The acetyltransferase studied here posed a problem of mixed chemistry: its surface placed aromatic and aliphatic side chains among acidic, basic and polar ones. A binder had to cover greasy patches without leaving charged groups cut off from water and unpaired. The target was the [ribosomal protein bS18]-alanine N-acetyltransferase of an unclassified Candidatus Arthromitus, or possibly one domain of it. All structures and outcomes below were predicted by computer, and none was tested experimentally.

Target sequence: MIDFKKIHVKKSNSSHINSIYLISKSNIKNSWSIESFNDDFNNIFSEYFSLMYENKIIGFISIWVIIDEVTITNISIHNEYKGIGLSNYLMDYLINNYDNYTILLEVRESNKIAINLYKKFKFKEIGRRNNYYKFPSEDAIIMKKF

Starting binder sequence: RNKLRELLEEYLELEKFLEKRAKNADDGDEDSPMLEDLMKRMMEKIMSYLEELVEEEEEEEEQ

Backbone model:
């Protein structure tokens, strides 16, 4: 049983990156390599936040902050912790800490769970890119929170 | 001007990231075209903002 009082979000540090990679790899086909995560973590426009259960990393969100826009580049929850709304903690943290930014993302059209999550947080579909994703080929939905 | 410097640093970091991913395209990274497109759009946004800053400086010199 999860004790929700022990869940918190904190800024990721370099010791988190291996766990972030493993969470991403287990959930996303063609996820980023460990080298790509390390490179992106060290970019001056990148921000990483870890979802913690006590001292265990159980999820993360990564973003790019450029000018007045935030782009969500990755969001994932550890497989053993899925299905109980824990992504809400990451989205709440992002929205509360970047409330003066527009927030953008791209998502596979078939990913209805993620799309519904984003709609809950006031993201709206603003566009579509035909056959943007590969293997399989699929449209991307572009969503924005104003 | 710290704002200009910050924007140029962001632009240069995006170029390095894009170049490194392009060199590693054969590693089976199927998200590479999507990330490349996102980086290109961000670089265009930075360049557009830099152009606005130059225009603002030209207007101030005329006053």
């Amino acid at each position: 049983m999860i004790d929700f009082k022990k869940i918190h979000v904190k800024k990721s540090n370099s010791s988190h990156i291996n766990s972030i990679y493993l969470i991403s790899k287990s959930n996303i086909k063609n996820s980023w390599s460990i080298e790509s995560f390390n490179d992106d973590f060290n970019n001056i426009f990148s921000e990483y936040f870890s979802l913690m259960y006590e001292n265990k990393i159980i999820g993360f969100i990564s973003i790019w902050v450029i000018i007045d826009e935030v782009t969500i580049t990755n969001i994932s929850i550890h497989n053993e912790y899925k299905g109980i709304g824990l992504s809400n903690y990451l989205m709440d943290y992002l929205i509360n800490n970047y409330d003066n930014y527009t927030i953008l993302l791209e998502v596979r059209e078939s990913n209805k769970i993620a799309i519904n999550l984003y709609k809950k947080f006031k993201f709206k579909e603003i566009g579509r890119r035909n056959n943007y994703y590969k293997f399989p080929s699929e449209d991307a939905i572009i969503m924005k929170k104003f | 001007r710290n704002k200009l410097r910050e924007l140029l640093e962001e632009y240069l970091e995006l170029e390095k990231f894009l170049e490194k991913r392009a060199k590693n395209a054969d590693d089976g990274d199927e998200d590479s075209p999507m990330l490349e497109d996102l980086m290109k759009r961000m670089m265009e946004k930075i360049m557009s903002y830099l152009e606005e800053l130059v225009e603002e400086e030209e207007e101030e010199e005329e006053q």

The starting design, a 63-residue minibinder with two helices joined by a loop, could not be placed reliably on the target. It served as the initial baseline, the best design so far, against which a trial was judged. Replacements always refer to binder residues.

## Trial 1: E30M and R41W

The loop residue E30 became methionine, and R41 in the second helix became tryptophan. Neither original had dependable contacts. Together the replacements were predicted to be deleterious, and the binder still lacked a settled position. Both exchanged a charge for a hydrophobic group, but their effects could not be separated.

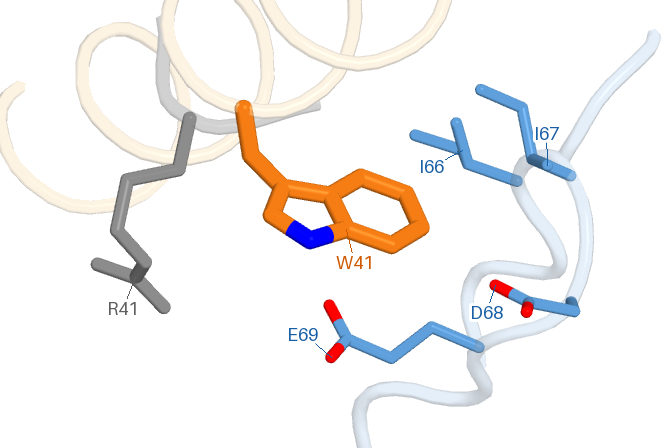
R41W near target I66, I67, D68 and E69, with the old binder laid onto the new pose, the old side chain gray, the new one orange and target residues blue. The close-ups each come from a single predicted structure, whose polar contacts are dashed; the description keeps to bonds found in a majority of the models.

## Trial 2: K20R

K20, in the first helix and without an established partner, was replaced by arginine. Predicted binding was essentially unchanged. The replacement preserved the positive charge, and the binder's placement stayed uncertain, so lysine was retained.

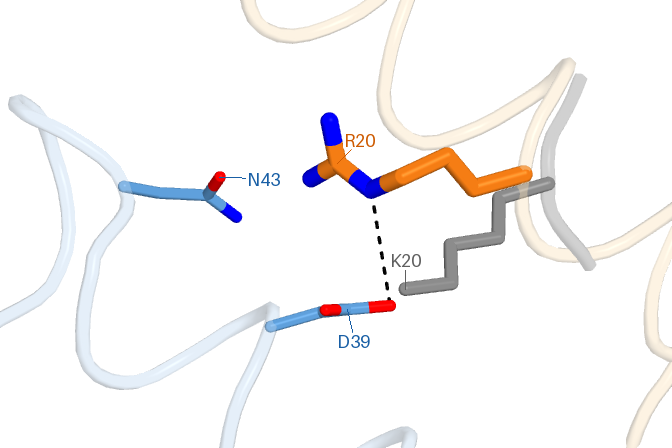
K20R with target D39 and N43.

## Trial 3: E9M

Methionine took the place of E9, another first-helix residue with no assignable contacts. The replacement was predicted to be neutral. M9 grazed the target's I44, a touch probably too light to matter, and it was not carried forward.

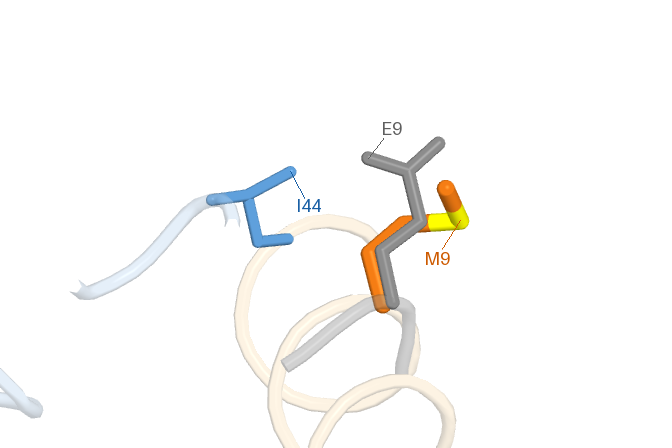
E9M with target I44.

## Trial 4: F17H

F17 in the first helix, whose partners were undefined, was changed to histidine, a smaller and more polar aromatic residue. This was predicted to diminish binding. No trustworthy arrangement emerged, so contacts offered no explanation.

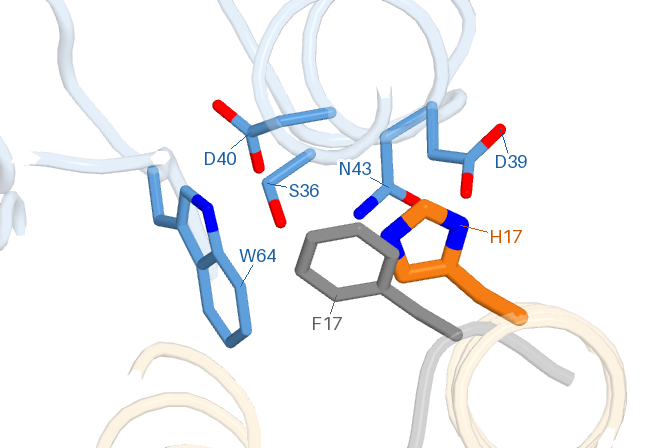
F17H with target S36, D39, D40, N43 and W64.

## Trial 5: K20M

K20, still without a known partner, was replaced by methionine, which has a similar reach but no charge. The predicted effect was neutral, and the placement remained unresolved. Taken with K20R, this suggested that the charge at position 20 mattered little in the starting design.

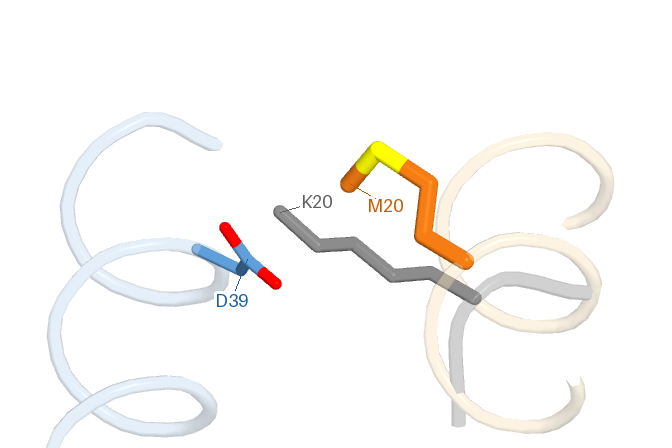
K20M with target D39.

## Trial 6: K45N

In the second helix, K45 had no firm contacts when it was shortened to asparagine. Predicted binding was weaker. The complex was too uncertain to show whether the loss of charge, of length or of helical preference was responsible.

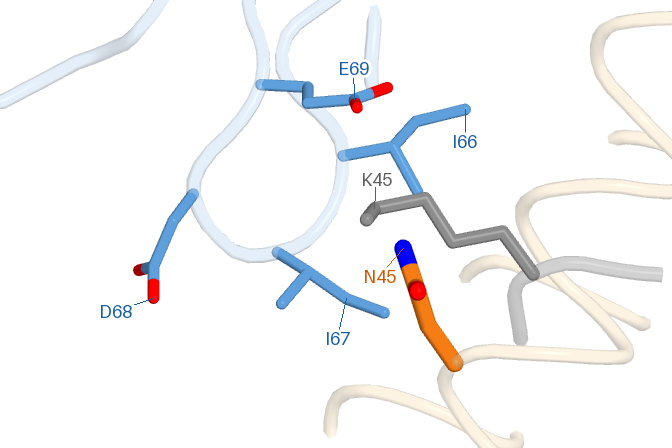
K45N with target I66, I67, D68 and E69.

## Trial 7: D31N and L35K

This trial removed the negative charge of the loop residue D31 and put lysine in place of L35 in the second helix. Neither had a defined partner. The pair was predicted to be neutral and was set aside. With the binder still unplaced, this said little about what either position would need in a formed interface.

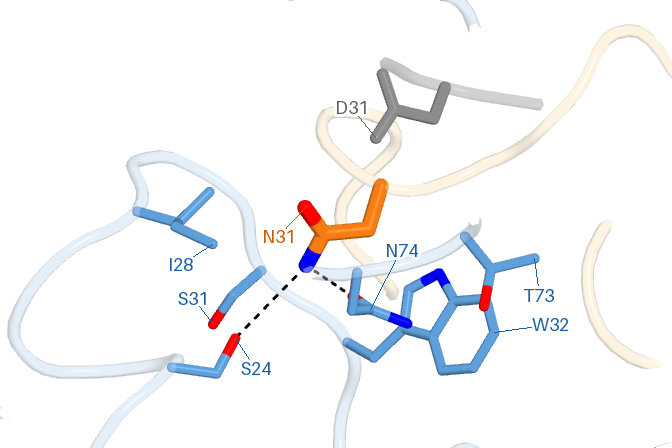
D31N near target S24, I28, S31, W32, T73 and N74, with the old binder laid onto the new pose.

## Trial 8: R41Y

R41, its contacts still unknown, was replaced by tyrosine alone. The replacement was predicted to diminish binding, and no reliable complex formed. Like the tryptophan of trial 1, it put an aromatic ring in place of a flexible cation, hinting that arginine had some value here.

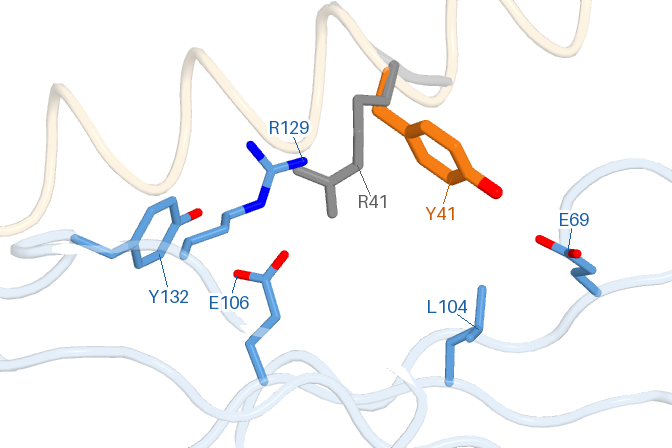
R41Y with target E69, L104, E106, R129 and Y132.

## Trial 9: F17L and R21M

Leucine and methionine replaced F17 and R21, which lay one turn apart on the first helix and had no secure contacts. Predicted binding stayed about level. The more aliphatic surface did not settle the binder onto the target, and the starting design remained the baseline.

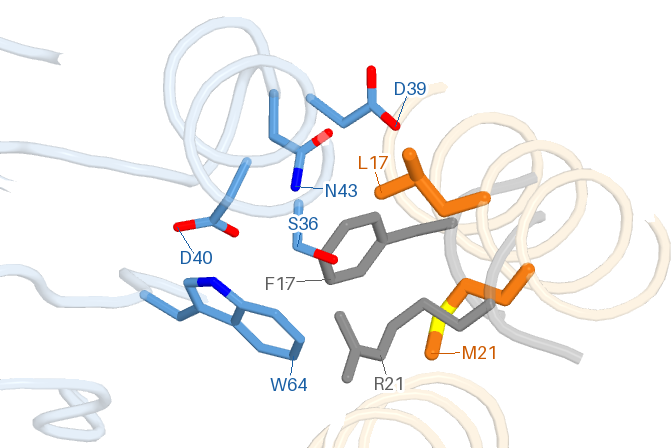
F17L and R21M with target S36, D39, D40, N43 and W64.

## Trial 10: E10L and M42T

E10 in the first helix became leucine, and M42 in the second became threonine. Neither had been assigned a partner. The pair was predicted to boost binding and became the baseline, now with a well-defined position on the target.

L10 lay against the target's I44 and F45, while T42 rested on the target's I66. Removing a carboxylate from beside hydrophobic residues may have helped, as may shortening the side chain at position 42. Neither replacement was tried alone, so the credit remained shared.

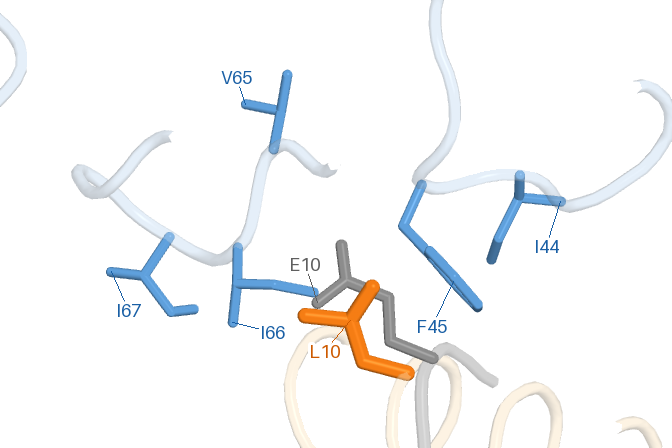
E10L with target I44, F45, V65, I66 and I67.

## Trial 11: S32K and R41Q

The loop residue S32 was replaced by lysine and R41 by glutamine. S32 had made no persistent contact. R41 had formed a salt bridge with the target's E106 and lain against the target's R129, despite their like charges.

Predicted binding was weaker, and the defined placement was lost. Glutamine cannot form a salt bridge, a plausible cause that agreed with the earlier replacements of R41, although S32K may also have contributed.

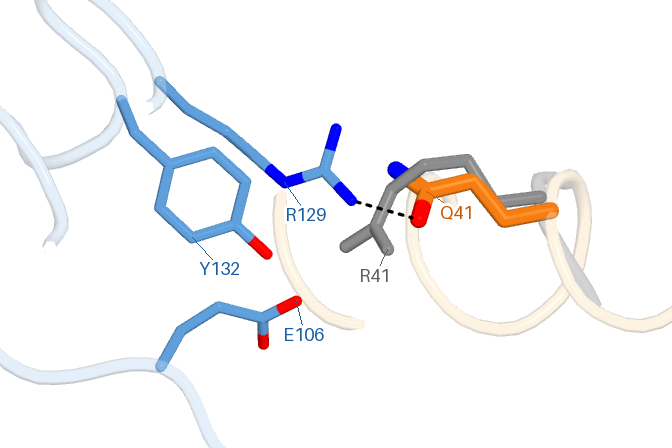
R41Q with target E106, R129 and Y132.

## Trial 12: M34N

M34, near the start of the second helix, was changed to asparagine. Its side chain had nestled against the target's Y132 and Y133, and its backbone had hydrogen-bonded to Y132. The replacement was predicted to be deleterious, leaving the binder without a dependable position. A short polar amide was probably a poor substitute for a flexible, nonpolar chain that could conform to tyrosine rings.

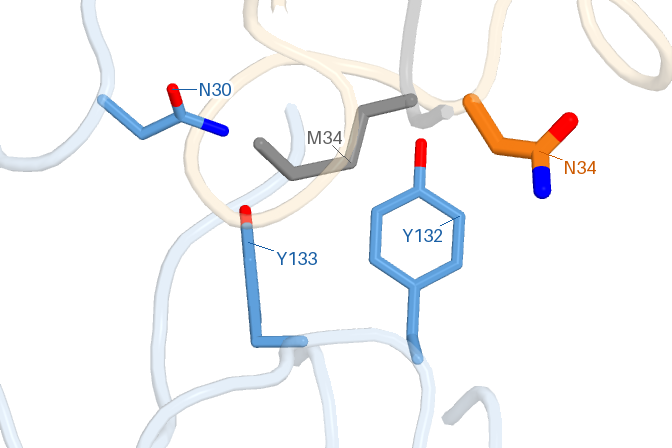
M34N with target N30, Y132 and Y133.

## Trial 13: F17D

Aspartate replaced F17, which in this baseline touched the target's D39, D40, N43 and W64. The outcome was predicted to be neutral, and phenylalanine was kept.

D17 hydrogen-bonded to the target's N43. Elsewhere, the binder's R41 gained a hydrogen bond to target Y132, while the binder's E13 lost contact with target I44. The new polar interactions may have offset the lost packing, so the ring appeared dispensable in this setting.

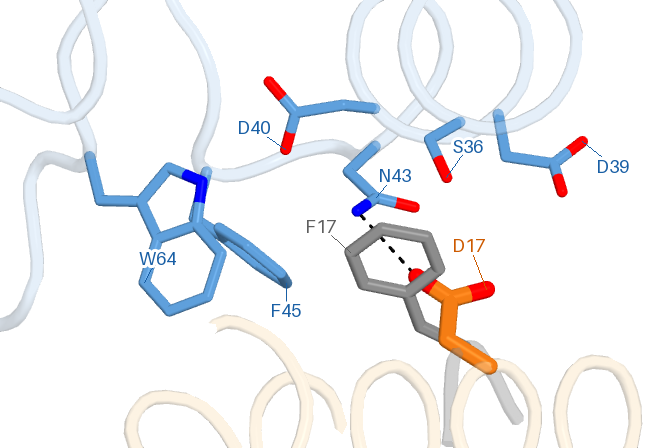
F17D with target S36, D39, D40, N43, F45 and W64.

## Trial 14: M39I

M39 in the second helix, which leaned on the target's W64, was replaced by isoleucine. Predicted binding was much weaker, and the binder could no longer be positioned with confidence. Isoleucine is hydrophobic too, but is shorter and branches close to the backbone. That shape may have fitted poorly within this particular baseline, though no contacts were available to confirm it.

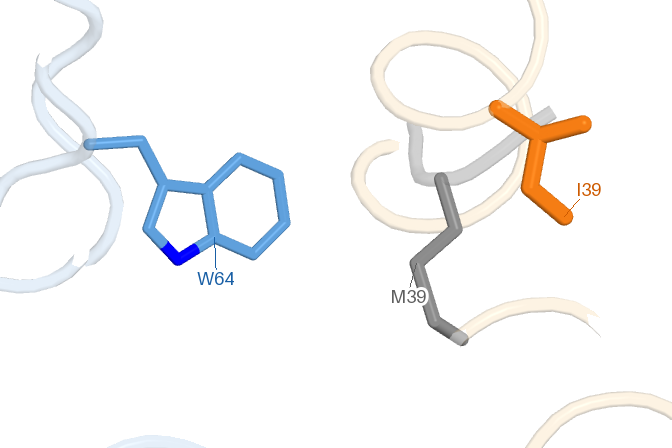
M39I with target W64.

## Trial 15: Y49K

Y49, farther along the second helix, had no lasting contact with the target and was changed to lysine. This was predicted to be beneficial, and the design became the baseline.

K49 only brushed the target's I67. The binder's T42 gained contact with target W64, while its K45 stopped packing against target E69. The benefit may have come from a small adjustment of the helix, since the lysine's own contact hardly explained it.

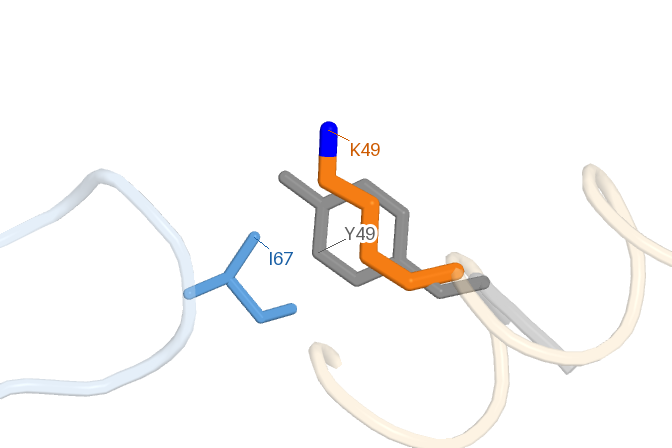
Y49K with target I67.

## Trial 16: D37R and L38M

Two adjacent second-helix residues were replaced. D37, which had lain against the target's Y132, became arginine, and L38, which had touched the target's W64, became methionine. The combination was predicted to diminish binding sharply, with no reliable placement remaining.

The charge reversal put another cation near the binder's R41 and possibly the target's R129, while methionine may have fitted the tryptophan less snugly than leucine. Either could have been responsible, and both were discarded.

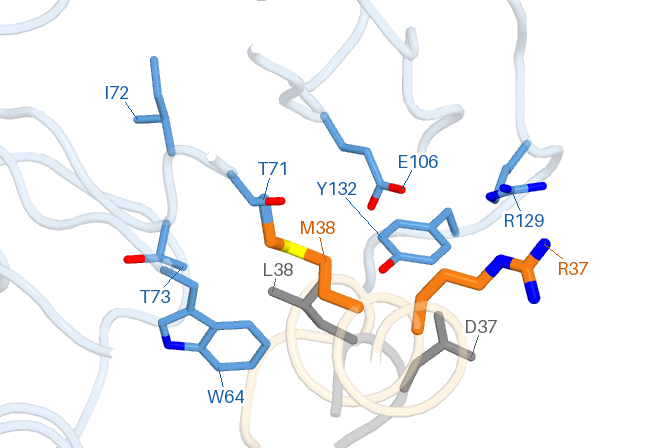
D37R and L38M with target W64, T71, I72, T73, E106, R129 and Y132.

## Trial 17: L10A

L10, by now in contact with the target's I44, F45 and I66, was trimmed to alanine. Predicted binding was stronger, and the replacement was carried forward.

A10 kept only the contact with target I66, but the binder's K3 now reached target I67, and its E6 hydrogen-bonded to the backbone of that residue. Meanwhile the binder's F17 lost contact with target W64, and T42 with target I66. The smaller side chain probably let the beginning of the first helix approach more closely. Leucine's bulk was evidently unnecessary at this position.

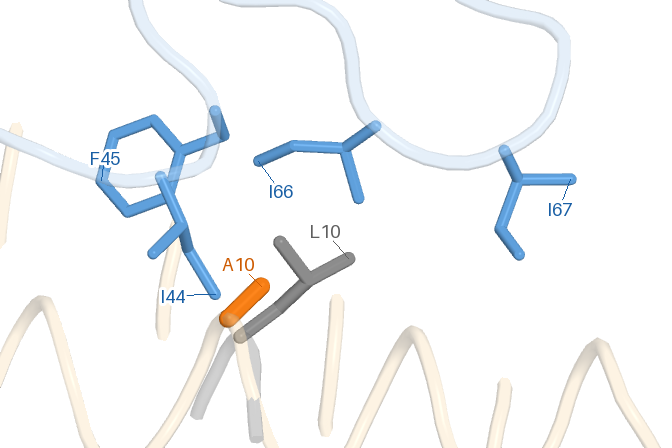
L10A with target I44, F45, I66 and I67.

## Trial 18: F17Y

A hydroxyl was added to F17, whose ring now lay against the target's D39 and D40. The replacement was predicted to be deleterious and was not kept.

Y17 retained those contacts, touched target N43 and hydrogen-bonded to the backbone of target S36. In the binder's loop, however, D31 lost packing and a hydrogen bond with target S33, and S32 lost its hydrogen bond to the backbone of target N30. The longer side chain may have shifted the binder enough to loosen the loop. Polarity alone was an unlikely cause, since aspartate had been tolerated.

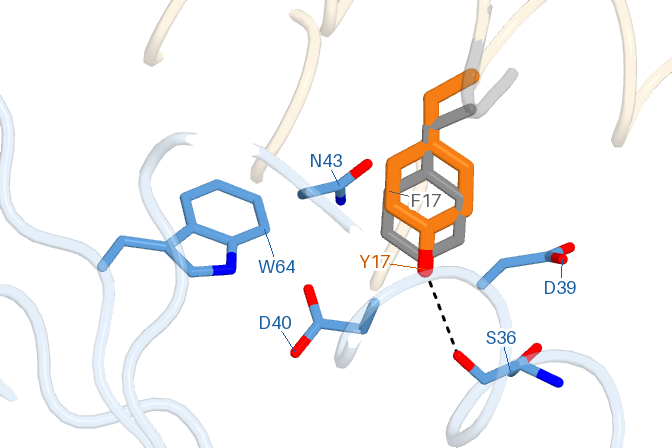
F17Y with target S36, D39, D40, N43 and W64.

## Trial 19: M39I

Isoleucine again replaced M39, which still rested on the target's W64, this time in a baseline containing K49 and A10. The replacement was predicted to boost binding and was retained.

I39 made only glancing contact with the tryptophan, while the binder's F17 regained its contact there. The shorter side chain may have allowed the helices to settle differently around W64. Since the same replacement had been predicted to be severely deleterious in trial 14, its effect evidently depended on Y49K, L10A or both.

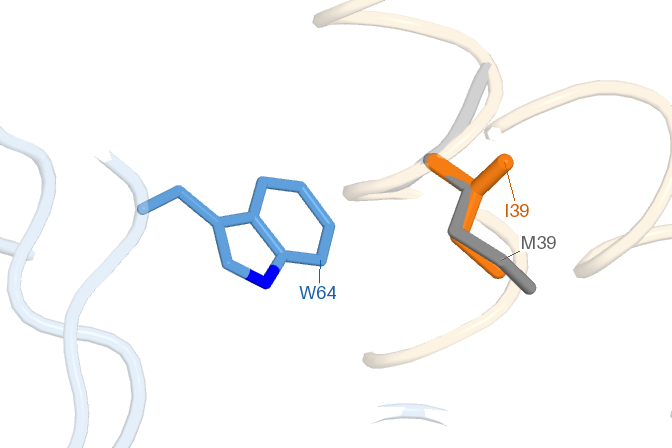
M39I with target W64.

## The final design and the demands of the site

The design from trial 19 was the best overall. It differed from the start by E10A, M39I, M42T and Y49K, had a confidently modelled interface, and showed far stronger predicted binding.

Final binder sequence: RNKLRELLEAYLELEKFLEKRAKNADDGDEDSPMLEDLIKRTMEKIMSKLEELVEEEEEEEEQ

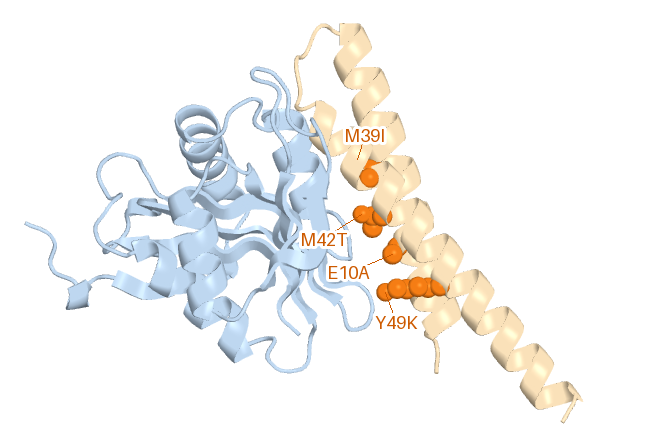
The whole final complex, with the target pale blue, the binder pale orange and the side chains that differ from the start as orange spheres.

The predictions favored a nonpolar core built around the target's W64, which the binder covered with L14, F17, L38 and T42. Beside it, a small residue at binder position 10 suited target I66, with binder K3, E6 and L7 gathered at target I67 and E13 against target N43, I44 and F45. Threonine at binder position 42 was supported only as part of a pair. Lysine was preferred to tyrosine at position 49, and isoleucine at position 39 was favored only after positions 10 and 49 had changed.

Around that core, the models favored a flexible hydrophobic residue at binder position 34 against target Y132 and Y133, and arginine at position 41 to pair with target E106 and hydrogen-bond to Y132. Binder K45 formed a salt bridge with target E69. In the binder's loop, the small polar D31 and S32 hydrogen-bonded to target S33, S36 and N30, while S32 and the nearby L35 covered target W32, although these roles were not tested singly.

The predictions argued against asparagine at binder positions 34 and 45, removal of the charge at 41, histidine or tyrosine at 17, and the combination of D37R with L38M. More broadly, they favored side chains that let both helices and the loop sit on the target together, even when a larger residue made more contact locally.